Student: What surface does this minibinder cover on the Peptidase M15A C-terminal domain-containing protein from Cohaesibacter?

Target: MQGMSFEQFYAGFGFKYFTAAEILTKGTSHVDPDDPGFGLNTDPPPELWWNIIATVRALEWLRADIDEPISLLSGYRSPAYNKAIGGAAVSQHMNFTALDFYAKSKSPGFCFNRLKYFRSQGGFTGGLGLYSWGVHVDTRGVNKDW

Starting binder: SFEEFAKELNEAFRNGDVEKAKELIKKAQELAEKDPDFFREAFKYPELFERYDFLPYLFAFLGFDAEYDEFRRQ

Predicted starting complex, target first:
């Protein structure tokens, strides 16, 4: 990726809804001075940029399906950031395969079930996590729910 | 050929040729719908996936992740 920014790389895929800036979110803990994660996250290294593209494709599908805005809460996590916020030692966020999100009015359970459907139709292969704050989706290459 | 496509896409990203990369990705999306066998040809050449490590992710983006998973199992 010599001389190419993530924004230039990302623009090539023609995604309709999610901007590169949204995908590059460093997460709320990164910007909170009172959080142990403050200032610890980074942008993803270029060797990981391809990893997020299938995940964005899955969220692009969901965004079109529910026809309302989706807010991204977490994308790439540096190892230091992930550790500081209590993330799993082998988090998919450190591989830039995962996005945490919530919809404007659709519940996390609704969004979770819609992505389960899309996955069942061959839309992606990866993990889905259901939480009170939203949904985790990744493209780790094996189906897993929690 | 698929090998020529993979080489061109790799060079576009390596050289920072944003417009060429966009063109090739758009072409890949069109071919995935109208001529998916263009991508399935790659499974005859396992060495391409070692040479171009982005290919598994490209295949996932294009909707071939199940076929790629079967391919890598042998």
């Amino acid at each position: 990726m010599q001389g190419m920014s993530f924004e230039q790389f990302y623009a090539g895929f023609g995604f309709k809804y999610f901007t590169a800036a949204e995908i590059l979110t460093k997460g709320t803990s990164h910007v909170d001075p009172d959080d142990p994660g403050f200032g610890l996250n980074t942008d993803p290294p270029p060797e990981l940029w391809w990893n997020i593209i299938a995940t964005v494709r899955a969220l692009e599908w969901l965004r079109a399906d529910i026809d309302e805005p989706i807010s991204l809460l977490s994308g790439y996590r540096s190892p230091a950031y992930n550790k500081a916020i209590g993330g799993a030692a082998v988090s998919q966020h450190m591989n830039f395969t995962a996005l945490d999100f919530y919809a404007k009015s659709k519940s996390p359970g609704f969004c979770f079930n819609r992505l389960k459907y899309f996955r069942s139709q061959g839309g992606f292969t990866g993990g889905l996590g259901l939480y009170s704050w939203g949904v985790h989706v990744d493209t780790r290459g094996v189906n897993k729910d929690w | 050929s698929f090998e020529e496509f993979a080489k061109e896409l790799n060079e576009a990203f390596r050289n920072g040729d944003v417009e060429k990369a966009k063109e090739l990705i758009k072409k890949a999306q069109e071919l995935a719908e109208k001529d998916p066998d263009f991508f399935r040809e790659a499974f005859k050449y396992p060495e391409l996936f070692e040479r171009y490590d982005f290919l598994p992710y490209l295949f996932a983006f294009l909707g071939f992740d199940a076929e790629y998973d079967e391919f890598r199992r042998q």

Tutor: It covers a largely hydrophobic patch around target Phe9, Phe13 and Trp50, plus the N-terminus and the loop around Thr125. All structures and binding effects here are computed rather than measured, and may be mistaken. Each variant edits the baseline, the best binder so far, and is compared with it.

Student: Binder Phe13 rests against target Met1, Met4, Phe9 and Trp50. What does Phe13→Val do?

Tutor: It ranks lower. Valine reaches only Met1 and Phe9, probably underfilling the patch, and binder Tyr57 loses its hydrogen bond to target Asn51.

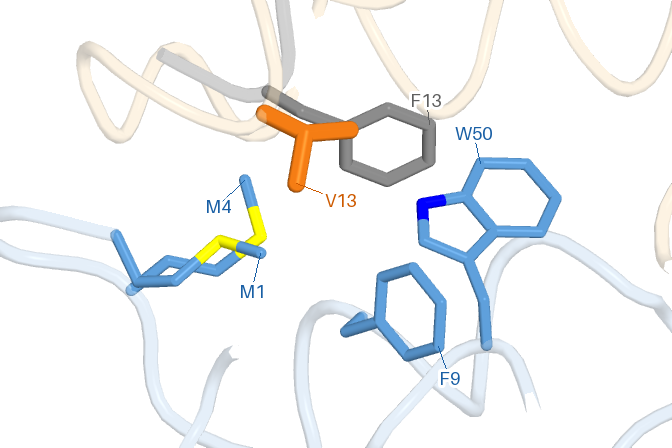
Phe13→Val, old side chain gray and new orange, with target Met1, Met4, Phe9 and Trp50 in blue. Dashes in these pictures mark polar contacts in a single prediction; the discussion ignores those that don't recur across predictions.

Student: And Arg14→Glu + Val18→Ala? The arginine grazes target Gln2; the valine meets target Met4 and Gln8.

Tutor: The pair scores above the baseline and replaces it. Ala18 keeps those contacts, Glu14 skims target Met1 and Gln2, and binder Phe13 gains a backbone hydrogen bond with Met1. Neither edit can be credited alone.

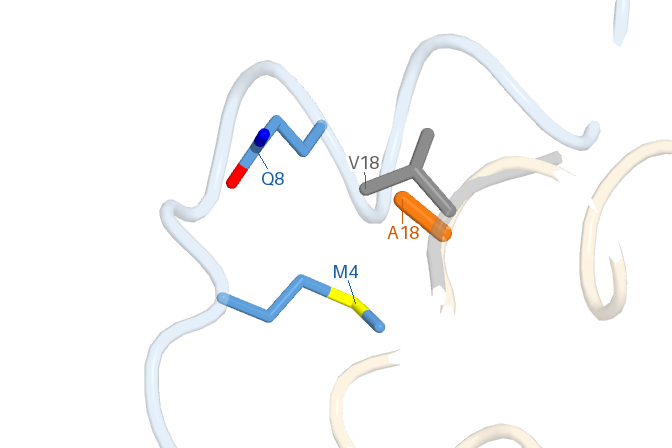
Val18→Ala beside target Met4 and Gln8.

Student: What about Ala18→Pro, at that same contact with Met4 and Gln8?

Tutor: It is predicted to be neutral, so alanine stays. Proline touches both residues, but the backbone bond to target Met1 disappears, suggesting that bond matters little.

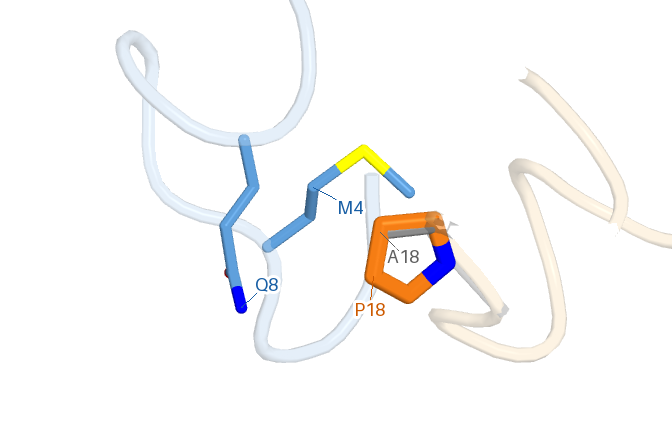
Ala18→Pro beside target Met4 and Gln8.

Student: Binder Gln29 brushes target Phe13. How does Gln29→Ser fare?

Tutor: It ranks about level. Serine makes no lasting contact, so that light touch seems dispensable.

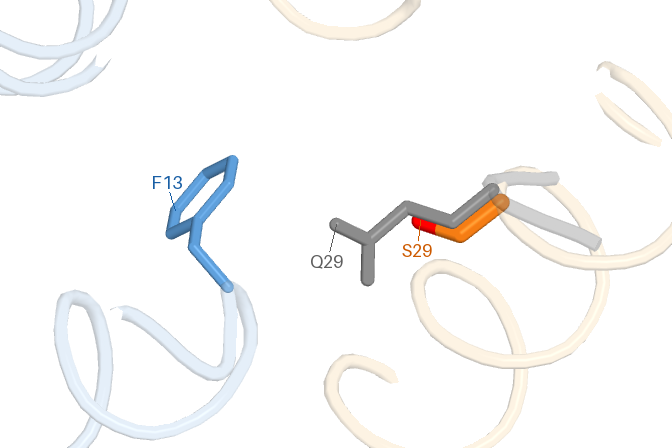
Gln29→Ser near target Phe13.

Student: Binder Asp65 hydrogen-bonds to the backbone of target Thr125. What happens with Asp65→Asn?

Tutor: It ranks higher and is carried forward. Asparagine hydrogen-bonds to target Thr125 and the Gly122 backbone, and lies against Gly123 and Phe124. Unlike aspartate, it can donate to a carbonyl, which probably suits this loop. Elsewhere, binder Leu9 gains contact with target Trp50, binder Asp69 with Thr125, and binder Glu14 forms a backbone bond with target Gln2.

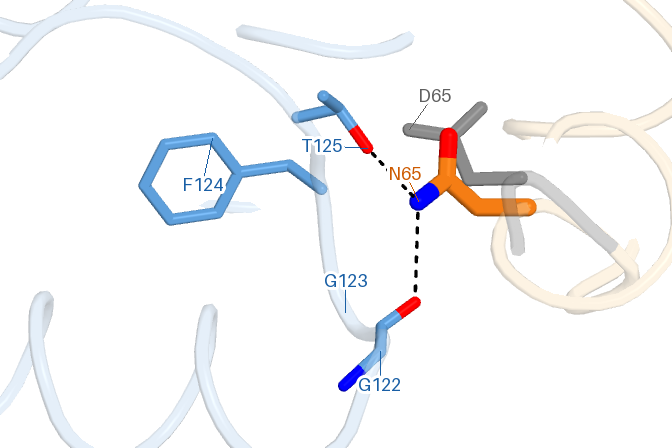
Asp65→Asn with target Gly122, Gly123, Phe124 and Thr125.

Student: Binder Phe61 sits among target Phe13, Phe15 and Ile53, its backbone hydrogen-bonded to target Arg57. What of Phe61→Lys?

Tutor: It scores far below the baseline. The binder can no longer be placed reliably, so new contacts are unknown. Burying a charge among hydrophobic side chains is the likely cost.

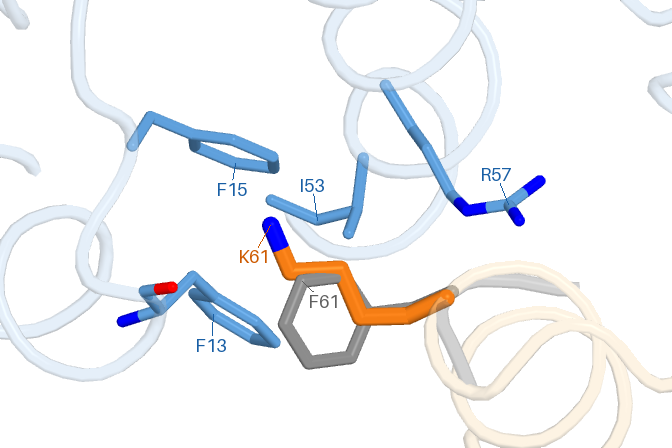
Phe61→Lys laid onto the baseline's pose, with target Phe13, Phe15, Ile53 and Arg57.

Student: And Tyr57→Asn? The tyrosine leans on target Trp50 and Asn51, hydrogen-bonding to the latter.

Tutor: That is predicted to be beneficial and becomes the baseline. Asparagine still touches both and hydrogen-bonds to the backbone of target Trp50 and Ala54. Binder Ala60 now meets Ala54, and binder Ala66 meets target Gly122, with a backbone bond. The shorter side chain may let the helix settle closer.

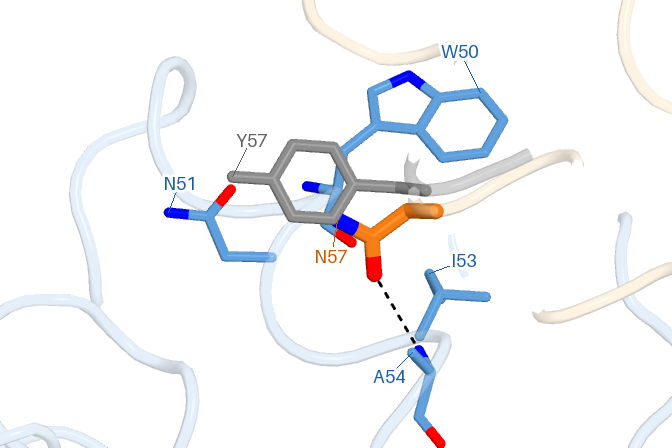
Tyr57→Asn with target Trp50, Asn51, Ile53 and Ala54.

Student: What about Phe13→Leu + Ala60→Glu? Binder Phe13 has its hydrophobic patch and Met1 bond; Ala60 touches target Ala54, its backbone bonded to target Arg57.

Tutor: This variant ranks lower. Glutamate keeps alanine's contacts, but leucine loses Met4 and the Met1 bond, while binder Asn57 loses its bonds to the target backbone and its Asn51 contact. Underfilling would echo the valine result, though either edit could be responsible.

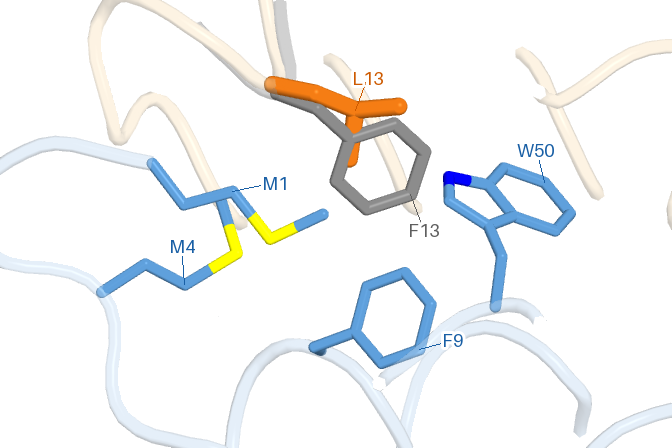
Phe13→Leu with target Met1, Met4, Phe9 and Trp50.

Student: And Gln29→Lys + Asp69→Gln, where the originals graze target Phe13 and rest on target Thr125, respectively?

Tutor: The ranking hardly moves. Both contacts persist, while binder Ala66 leaves target Gly122, apparently at little cost.

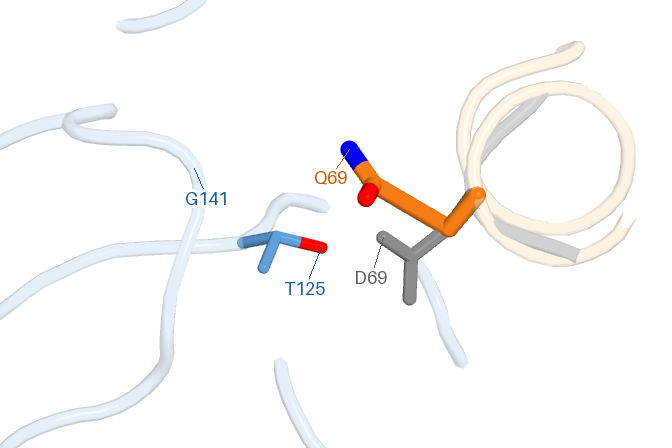
Asp69→Gln near target Thr125 and Gly141.

Student: Binder Lys20 has no stable target contact, and Arg72 hydrogen-bonds to the backbone of target Gly141. What does Lys20→Arg + Arg72→Lys do?

Tutor: The prediction is neutral. Arg20 stays off the target and Lys72 keeps the bond, plausibly because both side chains are long, positively charged donors.

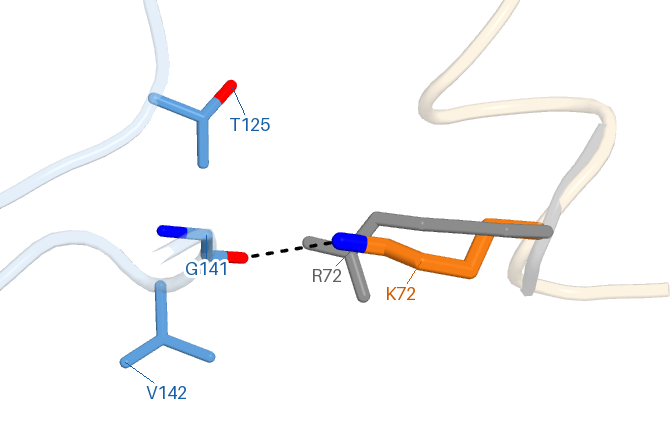
Arg72→Lys near target Thr125, Gly141 and Val142.

Student: How about Ala60→Thr, where alanine contacts target Ala54 and Arg57?

Tutor: It scores alongside the baseline. Threonine keeps both contacts, although binder Ala66 loses target Gly122. There seems to be room for a small branched side chain.

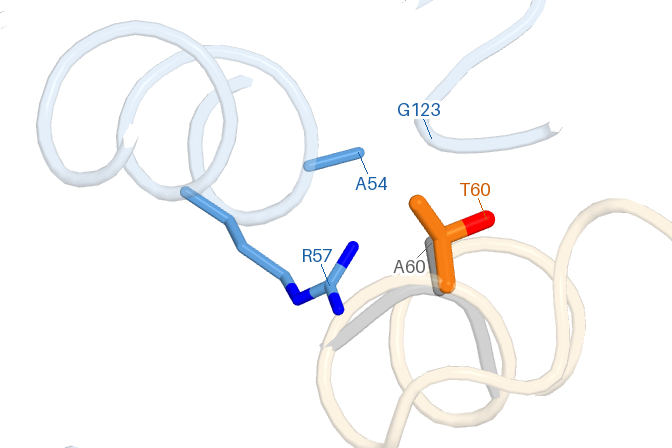
Ala60→Thr with target Ala54, Arg57 and Gly123.

Student: And Ala60→Leu + Ala66→Lys, changing that alanine and the one bonded to target Gly122?

Tutor: Together they are predicted to be deleterious. Leu60 keeps target Ala54 but loses the Arg57 bond, and Lys66 only skims Gly122. Binder Asn57 bonds to target Asn51 instead of Trp50, binder Leu9 leaves Trp50, and binder Glu14 loses its Gln2 bond. Added bulk may shift the binder, but neither edit is isolated.

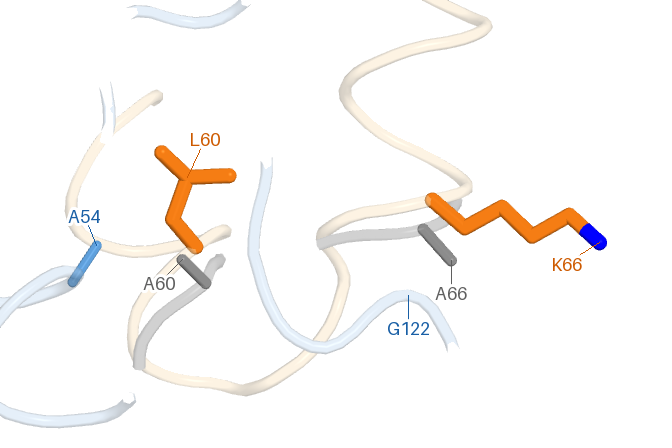
Ala60→Leu + Ala66→Lys with target Ala54 and Gly122.

Student: What of Phe61→Leu + Ala66→Leu? The ring contacts target Phe13, Phe15 and Ile53; the alanine, Gly122.

Tutor: They rank with the baseline. Leu61 keeps the ring's contacts, and Leu66 touches Gly122 without the backbone bond. Binder Gln29 gains a bond to target Phe13's backbone, while binder Ala18 and Ile25 lose target Gln8 and Gly12, respectively. These changes may offset one another.

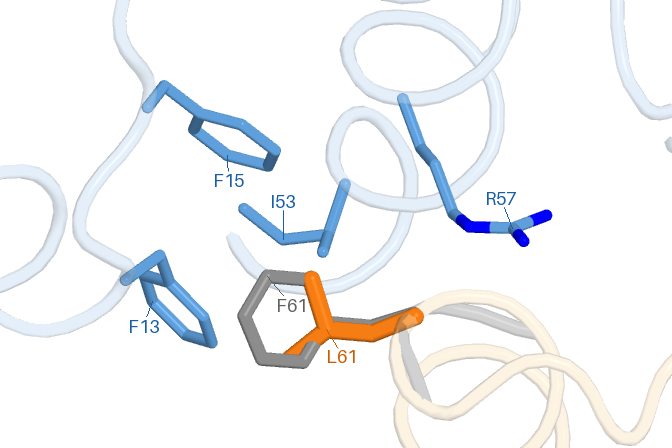
Phe61→Leu with target Phe13, Phe15, Ile53 and Arg57.

Student: What does Asp69→Gln do alone, at the contact with target Thr125?

Tutor: It comes out neutral. Glutamine keeps that contact, so the charge seems unnecessary. Binder Ala66 again parts from target Gly122.

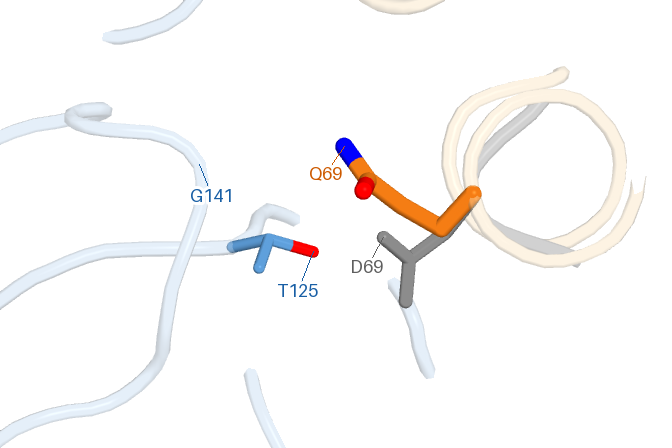
Asp69→Gln beside target Thr125 and Gly141.

Student: And Arg72→Lys alone, at the bond to target Gly141?

Tutor: It scores about the same. The bond survives, suggesting either donor serves.

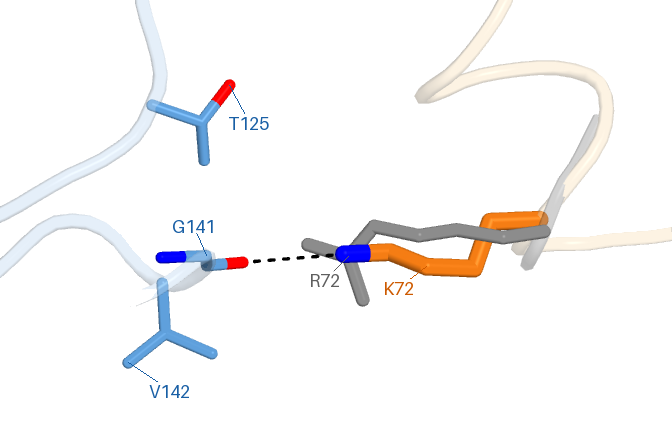
Arg72→Lys beside target Thr125, Gly141 and Val142.

Student: And Gln29→Lys alone, where glutamine brushes target Phe13?

Tutor: No real change is predicted. Lysine touches just as lightly, which, like the serine result, suggests a peripheral position.

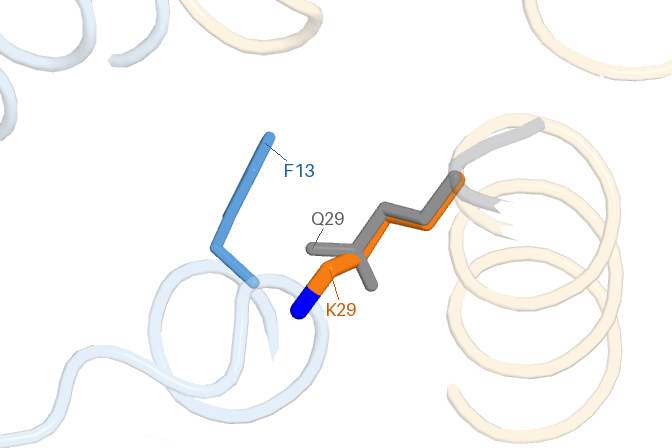
Gln29→Lys near target Phe13.

Student: What about Phe61→Leu by itself, where the ring sits among target Phe13, Phe15 and Ile53?

Tutor: It is predicted to be neutral. Leucine keeps all three contacts and the backbone bond to target Arg57. Binder Gln29 again bonds to target Phe13's backbone, while binder Ala18 and Ile25 lose target Gln8 and Gly12. Set beside the lysine result, this suggests the site needs a hydrophobic side chain, though not necessarily an aromatic one.

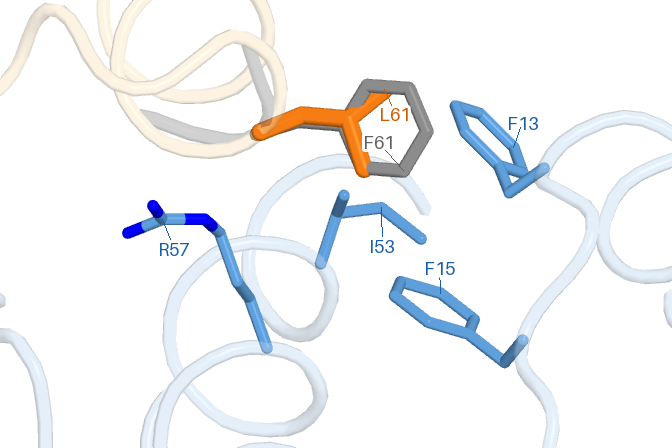
Phe61→Leu among target Phe13, Phe15, Ile53 and Arg57.

Student: How does Ala60→Val + Phe61→Tyr fare? The alanine meets target Ala54, the ring target Phe13, Phe15 and Ile53.

Tutor: It ranks level, so the baseline stands. Those contacts remain, and tyrosine adds a hydrogen bond to target Phe13's backbone. Binder Asn57 loses its Trp50 bond and binder Ala66 its Gly122 contacts, perhaps cancelling any gain.

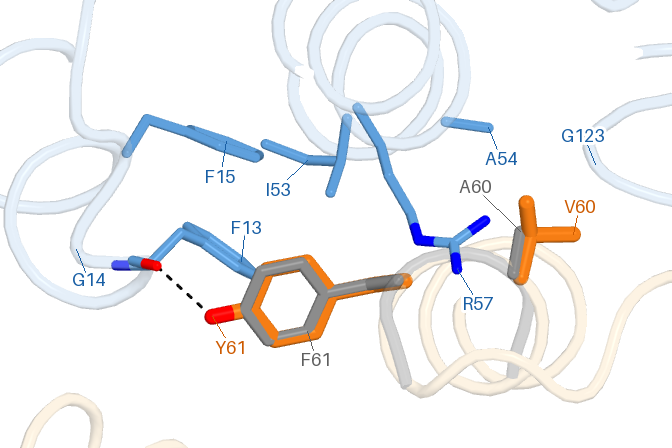
Ala60→Val + Phe61→Tyr with target Phe13, Phe15, Ile53, Ala54 and Arg57.

Student: Which design ranks highest overall?

Tutor: The one carrying Arg14→Glu + Val18→Ala + Tyr57→Asn + Asp65→Asn. It scores far above the starting binder, and its interface is predicted with confidence.

Final binder: SFEEFAKELNEAFENGDAEKAKELIKKAQELAEKDPDFFREAFKYPELFERYDFLPNLFAFLGFNAEYDEFRRQ

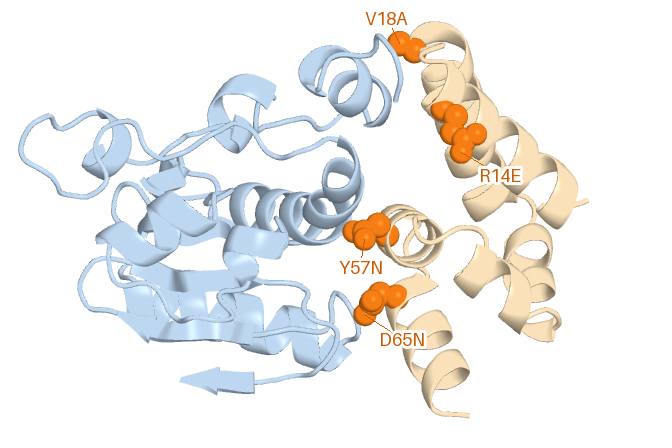
The final complex, target pale blue and binder pale orange, with the side chains that differ from the start as orange spheres.

Student: So what does this target want from a binder?

Tutor: The predictions favor two hydrophobic anchors. Binder position 13 does best with phenylalanine, spanning target Met1, Met4, Phe9 and Trp50. Position 61 accepts phenylalanine, leucine or, in a paired edit, tyrosine against target Phe13, Phe15 and Ile53. Binder Leu9, Phe54 and Leu58 also cover target Trp50, though no variant tests them.

Beside those anchors, the predictions favor asparagine at binder positions 57 and 65, where a short, neutral amide can hydrogen-bond to the target's backbone. A small side chain suits position 60, while positions 29, 69 and 72 tolerate the polar replacements tried.

They disfavor lysine at binder position 61 most strongly, probably for its charge, and also a smaller side chain at 13. Glutamate or leucine at 60 and lysine at 66 deserve caution, although each appears only alongside another edit.